The target was MoaD, an archaeal molybdopterin synthase subunit: MEVTVYGPLRAATGGKHVTVDPDDETVRSVLDALVAAFPRAASHLVDDAGDLRPSVRVTVDGERADPDAAVPADAVVAVFPAMRGG

The starting binder was an antibody Fv: VH: EVQLVESGGGLVKPGGSLRLSCAASGFTFSDYYLHWVRQTPEKRLEWVATISYSGGSTYFPDSVKGRFTISRDNAKNSLYLQMNSLRAEDTAVYYCARGSGLKSPLSGRNMFVWGQGTTVTVSS VL: DIVMTQTPLSLSVTPGQPASISCKSSQRLVLSVEANYLNWYLQKPGQSPQLLIYYADVRKSGVPDRFSGSGSGTDFTLKISRVEAEDVGVYYCMQILQEPLTFGGGTKVEIK

In silico complex, binder last:
Amino acid sequence: MEVTVYGPLRAATGGKHVTVDPDDETVRSVLDALVAAFPRAASHLVDDAGDLRPSVRVTVDGERADPDAAVPADAVVAVFPAMRGG
Amino acid sequence: EVQLVESGGGLVKPGGSLRLSCAASGFTFSDYYLHWVRQTPEKRLEWVATISYSGGSTYFPDSVKGRFTISRDNAKNSLYLQMNSLRAEDTAVYYCARGSGLKSPLSGRNMFVWGQGTTVTVSS
Amino acid sequence: DIVMTQTPLSLSVTPGQPASISCKSSQRLVLSVEANYLNWYLQKPGQSPQLLIYYADVRKSGVPDRFSGSGSGTDFTLKISRVEAEDVGVYYCMQILQEPLTFGGGTKVEIK
């Protein structure tokens, strides 16, 4: 699955477009696969309790998607991180 | 604030039973993997049990398998550990712990939140 | 079972000096992705364990940057660049790759 990442996530992944292999067809599973492939992305996605930051935005085929939303295998996924730090 | 509070510890004789509880607050309880971890008097940490967010899957090391049962009541925001056939080596402080909000088996093992612990003593 | 071996067992550090703790696993903690499935926890006196670092080198949000994790495969290190009084306690590594989940034996850090 191809994922497009924005902001400080690009430094963590080493590029704007990355390929991940999620275990399930949900937004949460895509984010988990992203962190497994690029562990340094985690600080932009989860807080000190390990919870997904509310400011993280994901789109599936251009539409905003909730963490439990389905992600079809051929979907275009984009991830916009929490904009923390100055 | 995210909190886990254990209770139900105490003194019990070998062969006895005890049920521990963990009350959760400050988060959507049904979204998380939950764990029991114990700390022996020698300060070693030992994983005791894991339960999936729905309660559909449970996991144990061989040292407690068949004696301990983990369960959750998502309507009551509560996690339980039923301990049967207790032995002296089960003496420990028992902690409940919660995983990350990414809801996978592997990420759920990163134990971001811990309770304060409840003490179980197994002695004649 | 994956055996986790920590060294040293204890460490006495002058405030402001660095500390380094080793954790070695009996098996590699990497699957098909780059993540190393290793955590570091600190248990301060009288407290429960708290997560410091996950995936070997990712600091939990809110953990001071004087803490850093490194290593891969079977050899992992936790470093504290300048030890402070609040850093005293017992440090544990833990592997999360496979069941049973297993901890290192702990490293006690004290102020000299």

Binder residues carry H: for the heavy chain or L: for the light, target residues have no prefix, and numbering is sequential along each chain. Every structure and outcome here was computed, with nothing measured at the bench.

The site combined a helical surface, running from Arg28 to Ser43, with an acidic loop containing Asp47, Asp48 and Asp51. CDR-H3 spanned the two, hydrogen bonding to Asp32 on one side and to the loop's backbone on the other. The light chain covered Val35, Ala36, Pro39 and Ala42, and its CDR-L2 also reached the loop. Each candidate was compared with the parent, meaning the best design up to that point.

The first candidate had phenylalanine in place of L:Glu34, which only grazed Ala36 and Ala37, and histidine in place of L:Lys60, which lay against Asp48. It came out behind in the prediction. No reliable bound structure emerged, so neither mutation could be singled out.

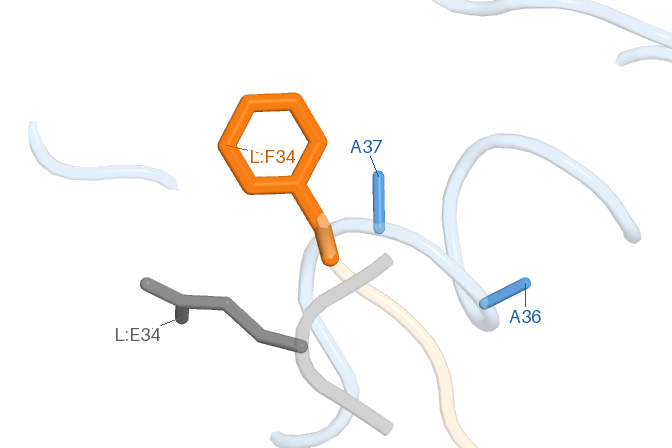
Phenylalanine (orange) in place of L:Glu34 (gray), with the target's Ala36 and Ala37 in blue. Only one of the repeated predictions is pictured each time, with dashes for its possible hydrogen bonds; the text counts only contacts that most of the models share.

Next, valine in place of L:Glu34 was paired with aspartate in place of L:Tyr54, a framework residue resting on Ala42. The prediction put this pair behind the parent. Its binding geometry was uncertain, though trading an aromatic ring for a charge beside a nonpolar side chain may have been costly.

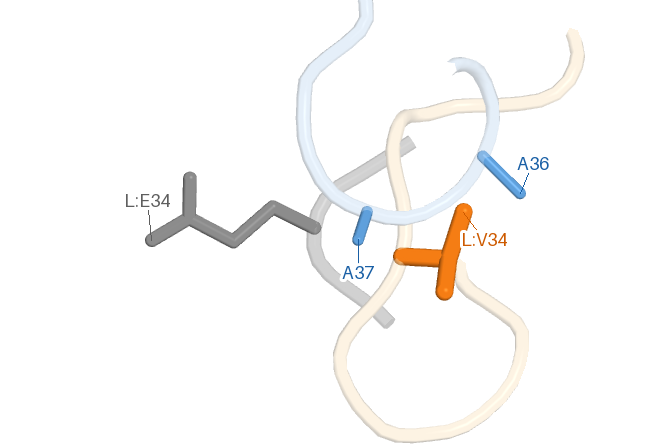
Valine in place of L:Glu34, laid onto the parent's pose beside Ala36 and Ala37.

Another candidate carried asparagine in place of H:Ser104, a CDR-H3 hydrogen bond partner of Asp32, and glutamate in place of L:Asp57, which brushed Pro39 from CDR-L2. It came out about level in the prediction, and the parent was retained. The asparagine kept the bond to Asp32 and the longer glutamate settled against Pro39, so the interface chemistry apparently changed little.

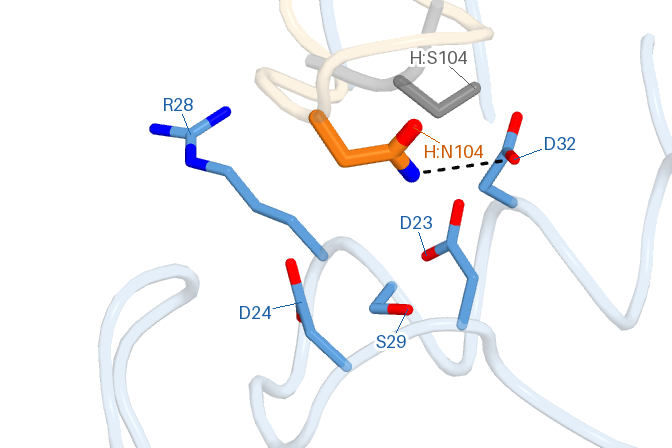
Asparagine in place of H:Ser104, with Asp23, Arg28, Ser29 and Asp32.

Phenylalanine in place of H:Arg98 altered a CDR-H3 residue that formed a salt bridge with Asp51 and a hydrogen bond to the Ala49 backbone. This mutation fell behind in the prediction. The complex could not be modelled with confidence, but a phenyl ring can supply neither interaction, which probably explained the loss.

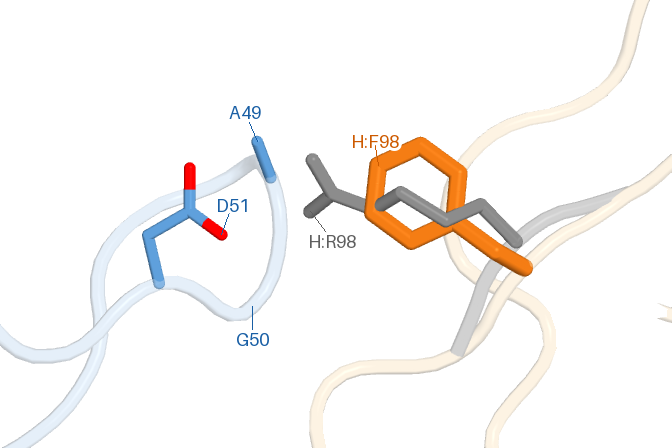
Phenylalanine in place of H:Arg98, laid onto the parent's pose near Ala49, Gly50 and Asp51.

Arginine in place of H:Ser104 and serine in place of L:Lys60 changed the residues facing Asp32 and Asp48, respectively. Together they came out behind in the prediction, with no dependable pose. Arginine might seem a natural partner for aspartate, but it may have been too long here, or the serine too short.

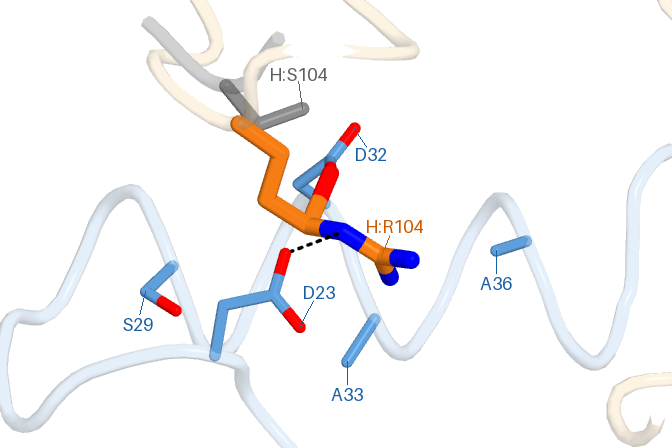
Arginine in place of H:Ser104, with Asp23, Ser29, Asp32 and Ala36.

Lysine in place of L:Glu34 reversed a charge in CDR-L1, at the fringe of Ala36 and Ala37. The candidate came out ahead in the prediction and became the parent. Lysine touched those alanines just as faintly, so contacts did not explain the gain. A better overall charge match to an acidic target was one possibility.

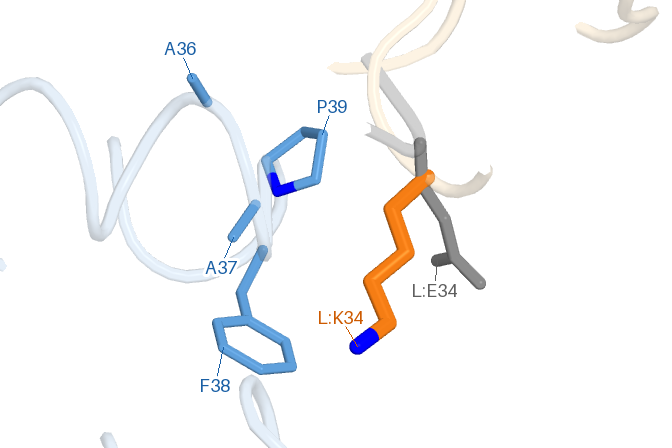
Lysine in place of L:Glu34, beside Ala36, Ala37, Phe38 and Pro39.

Valine in place of L:Ala35, which sat against Ala36, was combined with arginine in place of L:Ser61, which lay along Asp47 and Asp48. In the prediction this candidate landed far behind. It gave no trustworthy structure. Both mutations added bulk at existing contacts, and crowding at either could have outweighed any attraction between arginine and the aspartates.

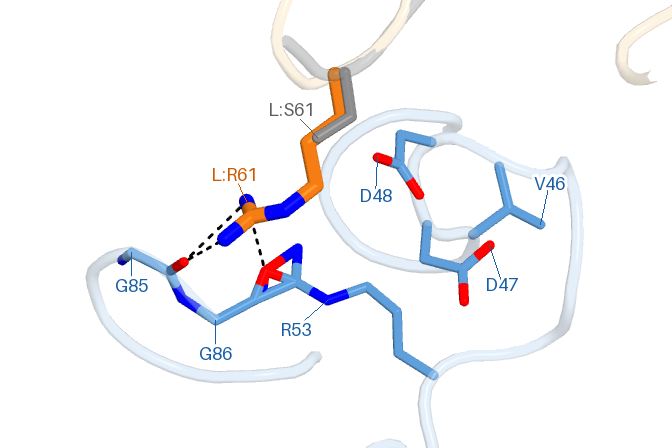
Arginine in place of L:Ser61, with Val46, Asp47, Asp48 and Arg53.

Isoleucine in place of H:Phe112 changed the CDR-H3 side chain covering Ala49 and Gly50. It came out far behind in the prediction, and its placement on the target was unresolved. Alanine and glycine leave the backbone exposed, and a flat ring probably covered that surface better than a branched chain could.

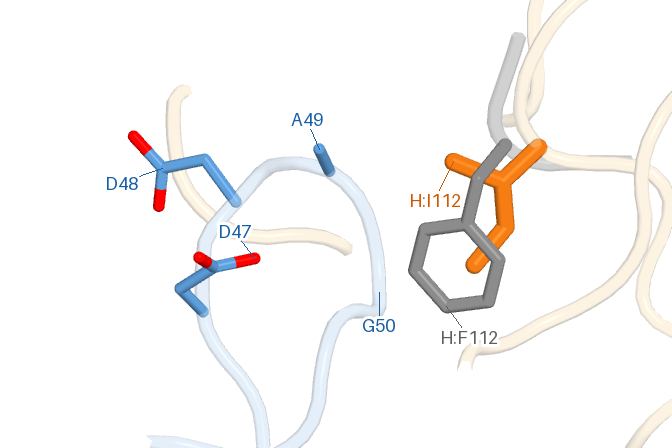
Isoleucine in place of H:Phe112, beside Asp47, Asp48, Ala49 and Gly50.

Tryptophan in place of H:Gly101 put a side chain where CDR-H3 had used only its backbone, hydrogen bonding to Arg28 and Gly50. The prediction placed it ahead, and it was carried forward. The tryptophan kept the Gly50 bond and nestled against Arg28, Leu31, Asp51, Leu52 and Pro67. Nearby, H:Leu102 exchanged Val46 for Leu31 and Val35, while H:Lys103 lost a salt bridge to Asp68. Burying the ring in a partly hydrophobic patch seemed to outweigh such losses.

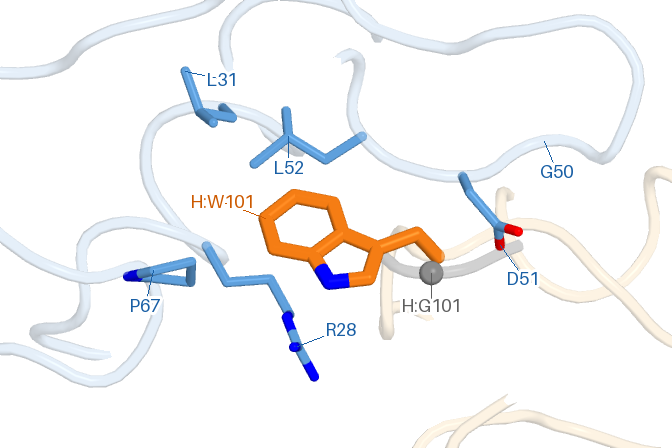
Tryptophan in place of H:Gly101, among Arg28, Leu31, Gly50, Asp51, Leu52 and Pro67.

In the same loop, tyrosine in place of H:Ser107 replaced a small hydrogen bond partner of Asp32. This candidate finished far behind the new parent in the prediction. The ring reached Val35 and Ala42, but the position's bond to Asp32 disappeared and L:Tyr55 lost its hold on Val35. The tyrosine apparently gave up a useful polar contact to compete for surface the light chain already covered.

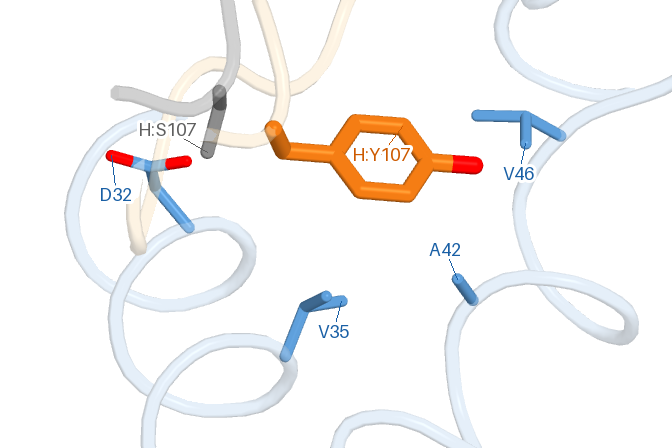
Tyrosine in place of H:Ser107, with Asp32, Val35, Ala42 and Val46.

Proline in place of H:Tyr53, a CDR-H2 residue with no consistent target contact, came with serine in place of H:Lys103, which pressed against Arg28. The pair came out ahead in the prediction, and both mutations joined the parent. The proline made no lasting contact either, and the serine only skimmed Arg28 and Asp32. Meanwhile, the H:Trp101 backbone bonded to Arg28 and H:Leu102 recovered Val46. Relief of repulsion between lysine and arginine was a plausible cause, although the proline's share could not be separated.

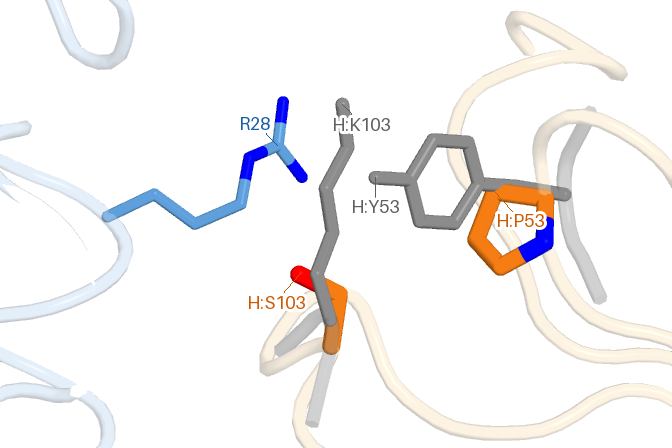
Serine in place of H:Lys103 and proline in place of H:Tyr53, shown with Arg28.

Phenylalanine in place of L:Val33 and histidine in place of L:Lys60 altered the light chain's contacts with Ala36 and Asp48. The prediction left this candidate far behind, without a credible bound arrangement. This histidine had now appeared in two unfavorable pairs but never alone, so the bulky phenylalanine remained an equally possible cause.

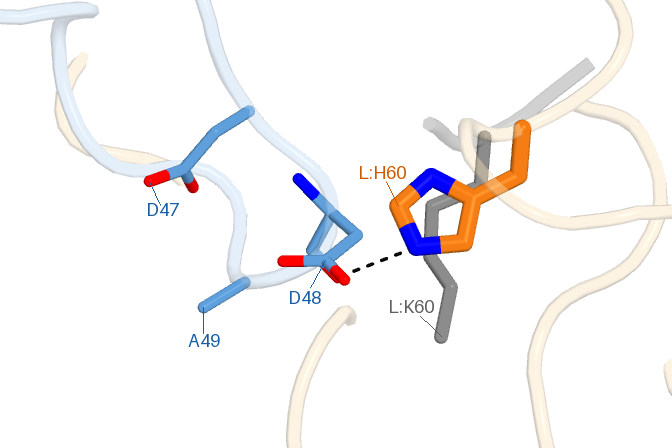
Histidine in place of L:Lys60, near Asp47, Asp48 and Ala49.

Two adjacent CDR-H3 mutations followed: phenylalanine in place of H:Gly99, which scarcely met Ala49, and threonine in place of H:Ser100, which leaned on Gly50. They came out far behind in the prediction. No convincing complex was available to inspect, but this stretch ran close to the target's loop and may have lacked room for larger side chains.

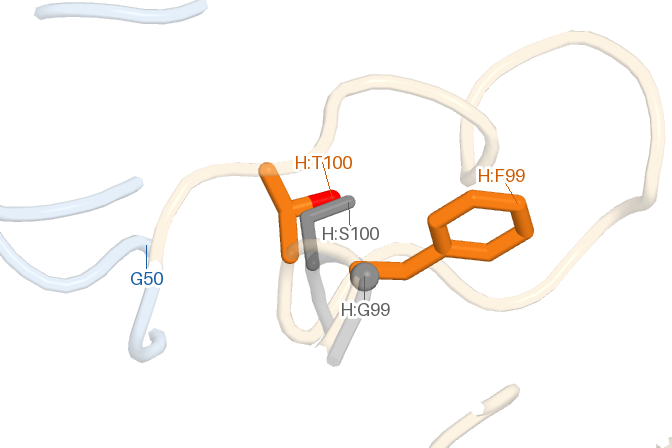
Phenylalanine in place of H:Gly99 and threonine in place of H:Ser100, beside Gly50.

Asparagine in place of H:Ser104, still bonded to Asp32, returned alongside glutamine in place of L:Asp57, which by now formed a salt bridge with Arg40. This combination ended behind the parent in the prediction. The asparagine bonded to both Asp23 and Asp32, whereas the neutral glutamine lost the bridge and merely grazed Pro39. H:Asp31 also lost its packing against Arg28. Since the asparagine had been tolerated earlier in the company of an acidic L:Glu57, the missing charge was the likelier explanation.

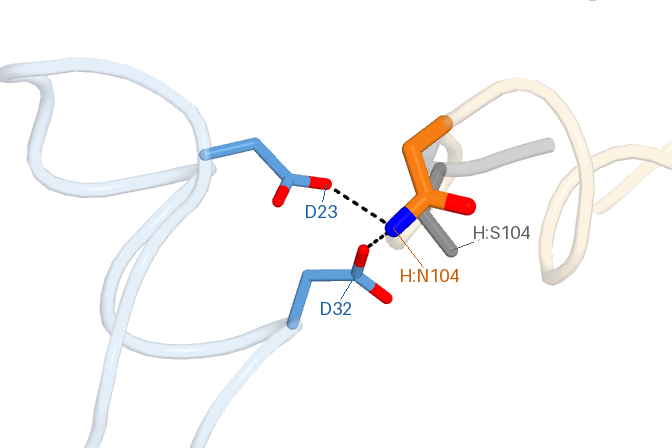
Asparagine in place of H:Ser104, with Asp23 and Asp32.

Isoleucine in place of L:Val33 added a single carbon to a side chain resting on Ala36. It came out behind in the prediction. Although larger, the isoleucine held no stable contact with the target, suggesting that exact shape mattered more here than extra hydrophobic surface.

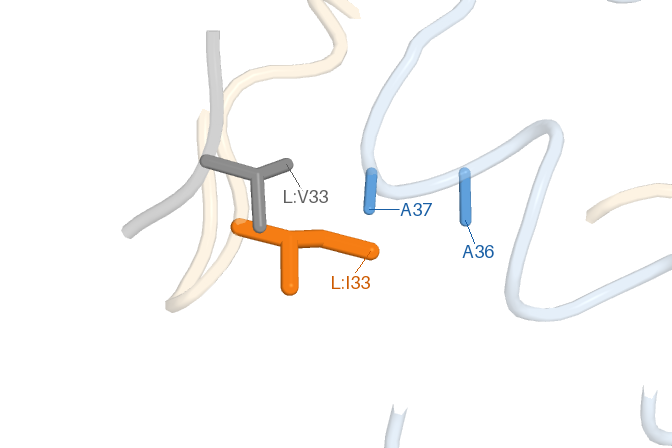
Isoleucine in place of L:Val33, beside Ala36 and Ala37.

Within CDR-L2, glutamate in place of L:Asp57 lengthened the partner of Arg40, and valine in place of L:Lys60 shortened the neighbor of Asp48. This candidate moved ahead in the prediction and became the parent. Both contacts survived, L:Lys34 gained packing against Pro39, and H:Ser100 went from resting on Gly50 to hydrogen bonding with its backbone. The interface may have settled into a better fit, though neither mutation could be credited alone.

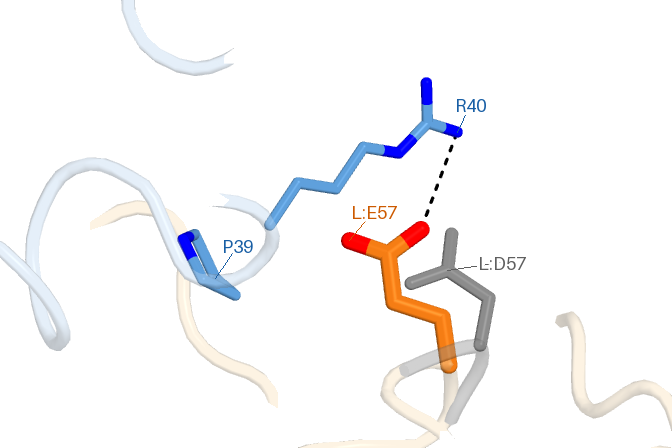
Glutamate in place of L:Asp57, with Pro39 and Arg40.

Glutamine in place of L:Ala35 changed a residue that met Ala36 through packing and a backbone hydrogen bond. With it came glutamate in place of L:Ser61, which touched Asp47 and Asp48 and bonded to Arg53. The prediction put the pair far behind. The glutamine traded the Ala36 bond for one to the Val35 backbone, while L:Val33 and L:Lys34 lost their packing. The glutamate formed a salt bridge with Arg53 but brought its charge close to both aspartates. Repulsion there, a disturbed CDR-L1, or both probably outweighed the new bonds.

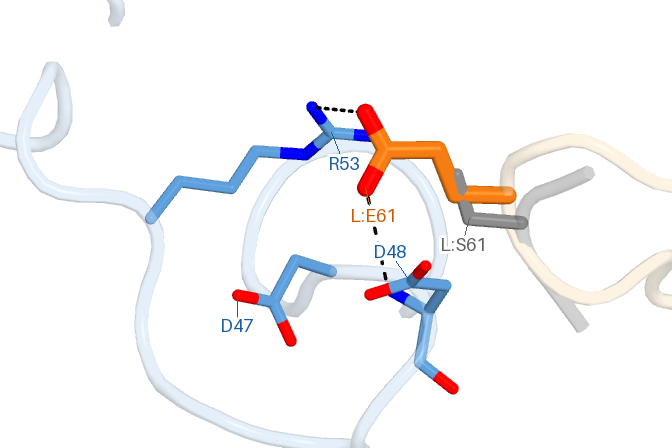
Glutamate in place of L:Ser61, near Asp47, Asp48 and Arg53.

Tryptophan in place of L:Tyr37, in marginal contact with Ala36, was tested with threonine in place of L:Val58, which lay against Pro39. This candidate came out far behind in the prediction. The tryptophan found no consistent partner, and the threonine only brushed Pro39, Arg40 and Ala42. L:Lys34 also slipped off Pro39, and L:Ala35 lost its backbone bond to Ala36. A polar group may have suited the proline poorly, or the larger ring may have shifted CDR-L1.

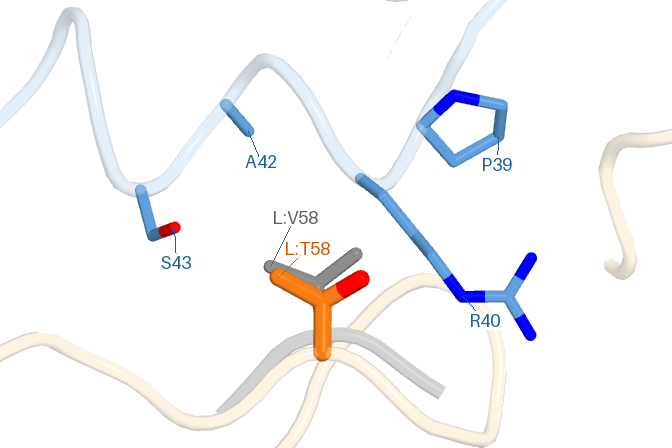
Threonine in place of L:Val58, with Pro39, Arg40, Ala42 and Ser43.

The best design overall carried H:Pro53, H:Trp101, H:Ser103, L:Lys34, L:Glu57 and L:Val60. It came out far ahead of the start in the prediction, with a confidently modelled interface. Its sequence was: VH: EVQLVESGGGLVKPGGSLRLSCAASGFTFSDYYLHWVRQTPEKRLEWVATISPSGGSTYFPDSVKGRFTISRDNAKNSLYLQMNSLRAEDTAVYYCARGSWLSSPLSGRNMFVWGQGTTVTVSS VL: DIVMTQTPLSLSVTPGQPASISCKSSQRLVLSVKANYLNWYLQKPGQSPQLLIYYAEVRVSGVPDRFSGSGSGTDFTLKISRVEAEDVGVYYCMQILQEPLTFGGGTKVEIK

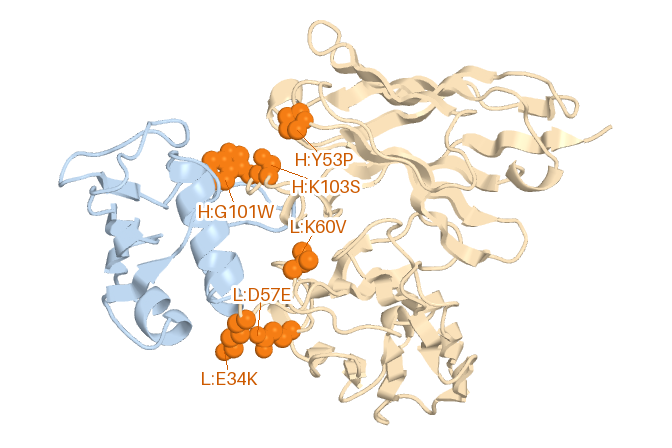
The whole final complex, with the target pale blue, the binder pale orange and side chains that differ from the start as orange spheres.

Against this target, the predictions favored an interface centered on CDR-H3. Tryptophan at H:101 covered the patch around Leu31, Leu52 and Pro67, with H:Leu102 against the helix beside it. The target's loop was best met by a positive H:Arg98 for Asp51 and a flat aromatic H:Phe112 over Ala49 and Gly50. Small hydrogen bond donors at H:104 and H:107 suited Asp32.

On the light chain, the predictions favored valine at L:33 and lysine over glutamate at L:34. Less certainly, because the evidence came from paired mutations, they favored compact nonpolar residues at L:35 and L:58, tyrosine at L:54, an acid at L:57 facing Arg40, valine at L:60 and a small neutral residue at L:61.

The changes to avoid, by the same predictions, were removing H:Arg98 or H:Phe112 and placing a large ring at H:107. Bulk at H:99 and H:100, a positive charge beside Arg28 and a negative one beside Asp47 and Asp48 were also suspect. Added size was favored where it reached unused hydrophobic surface while leaving the main hydrogen bonds in place.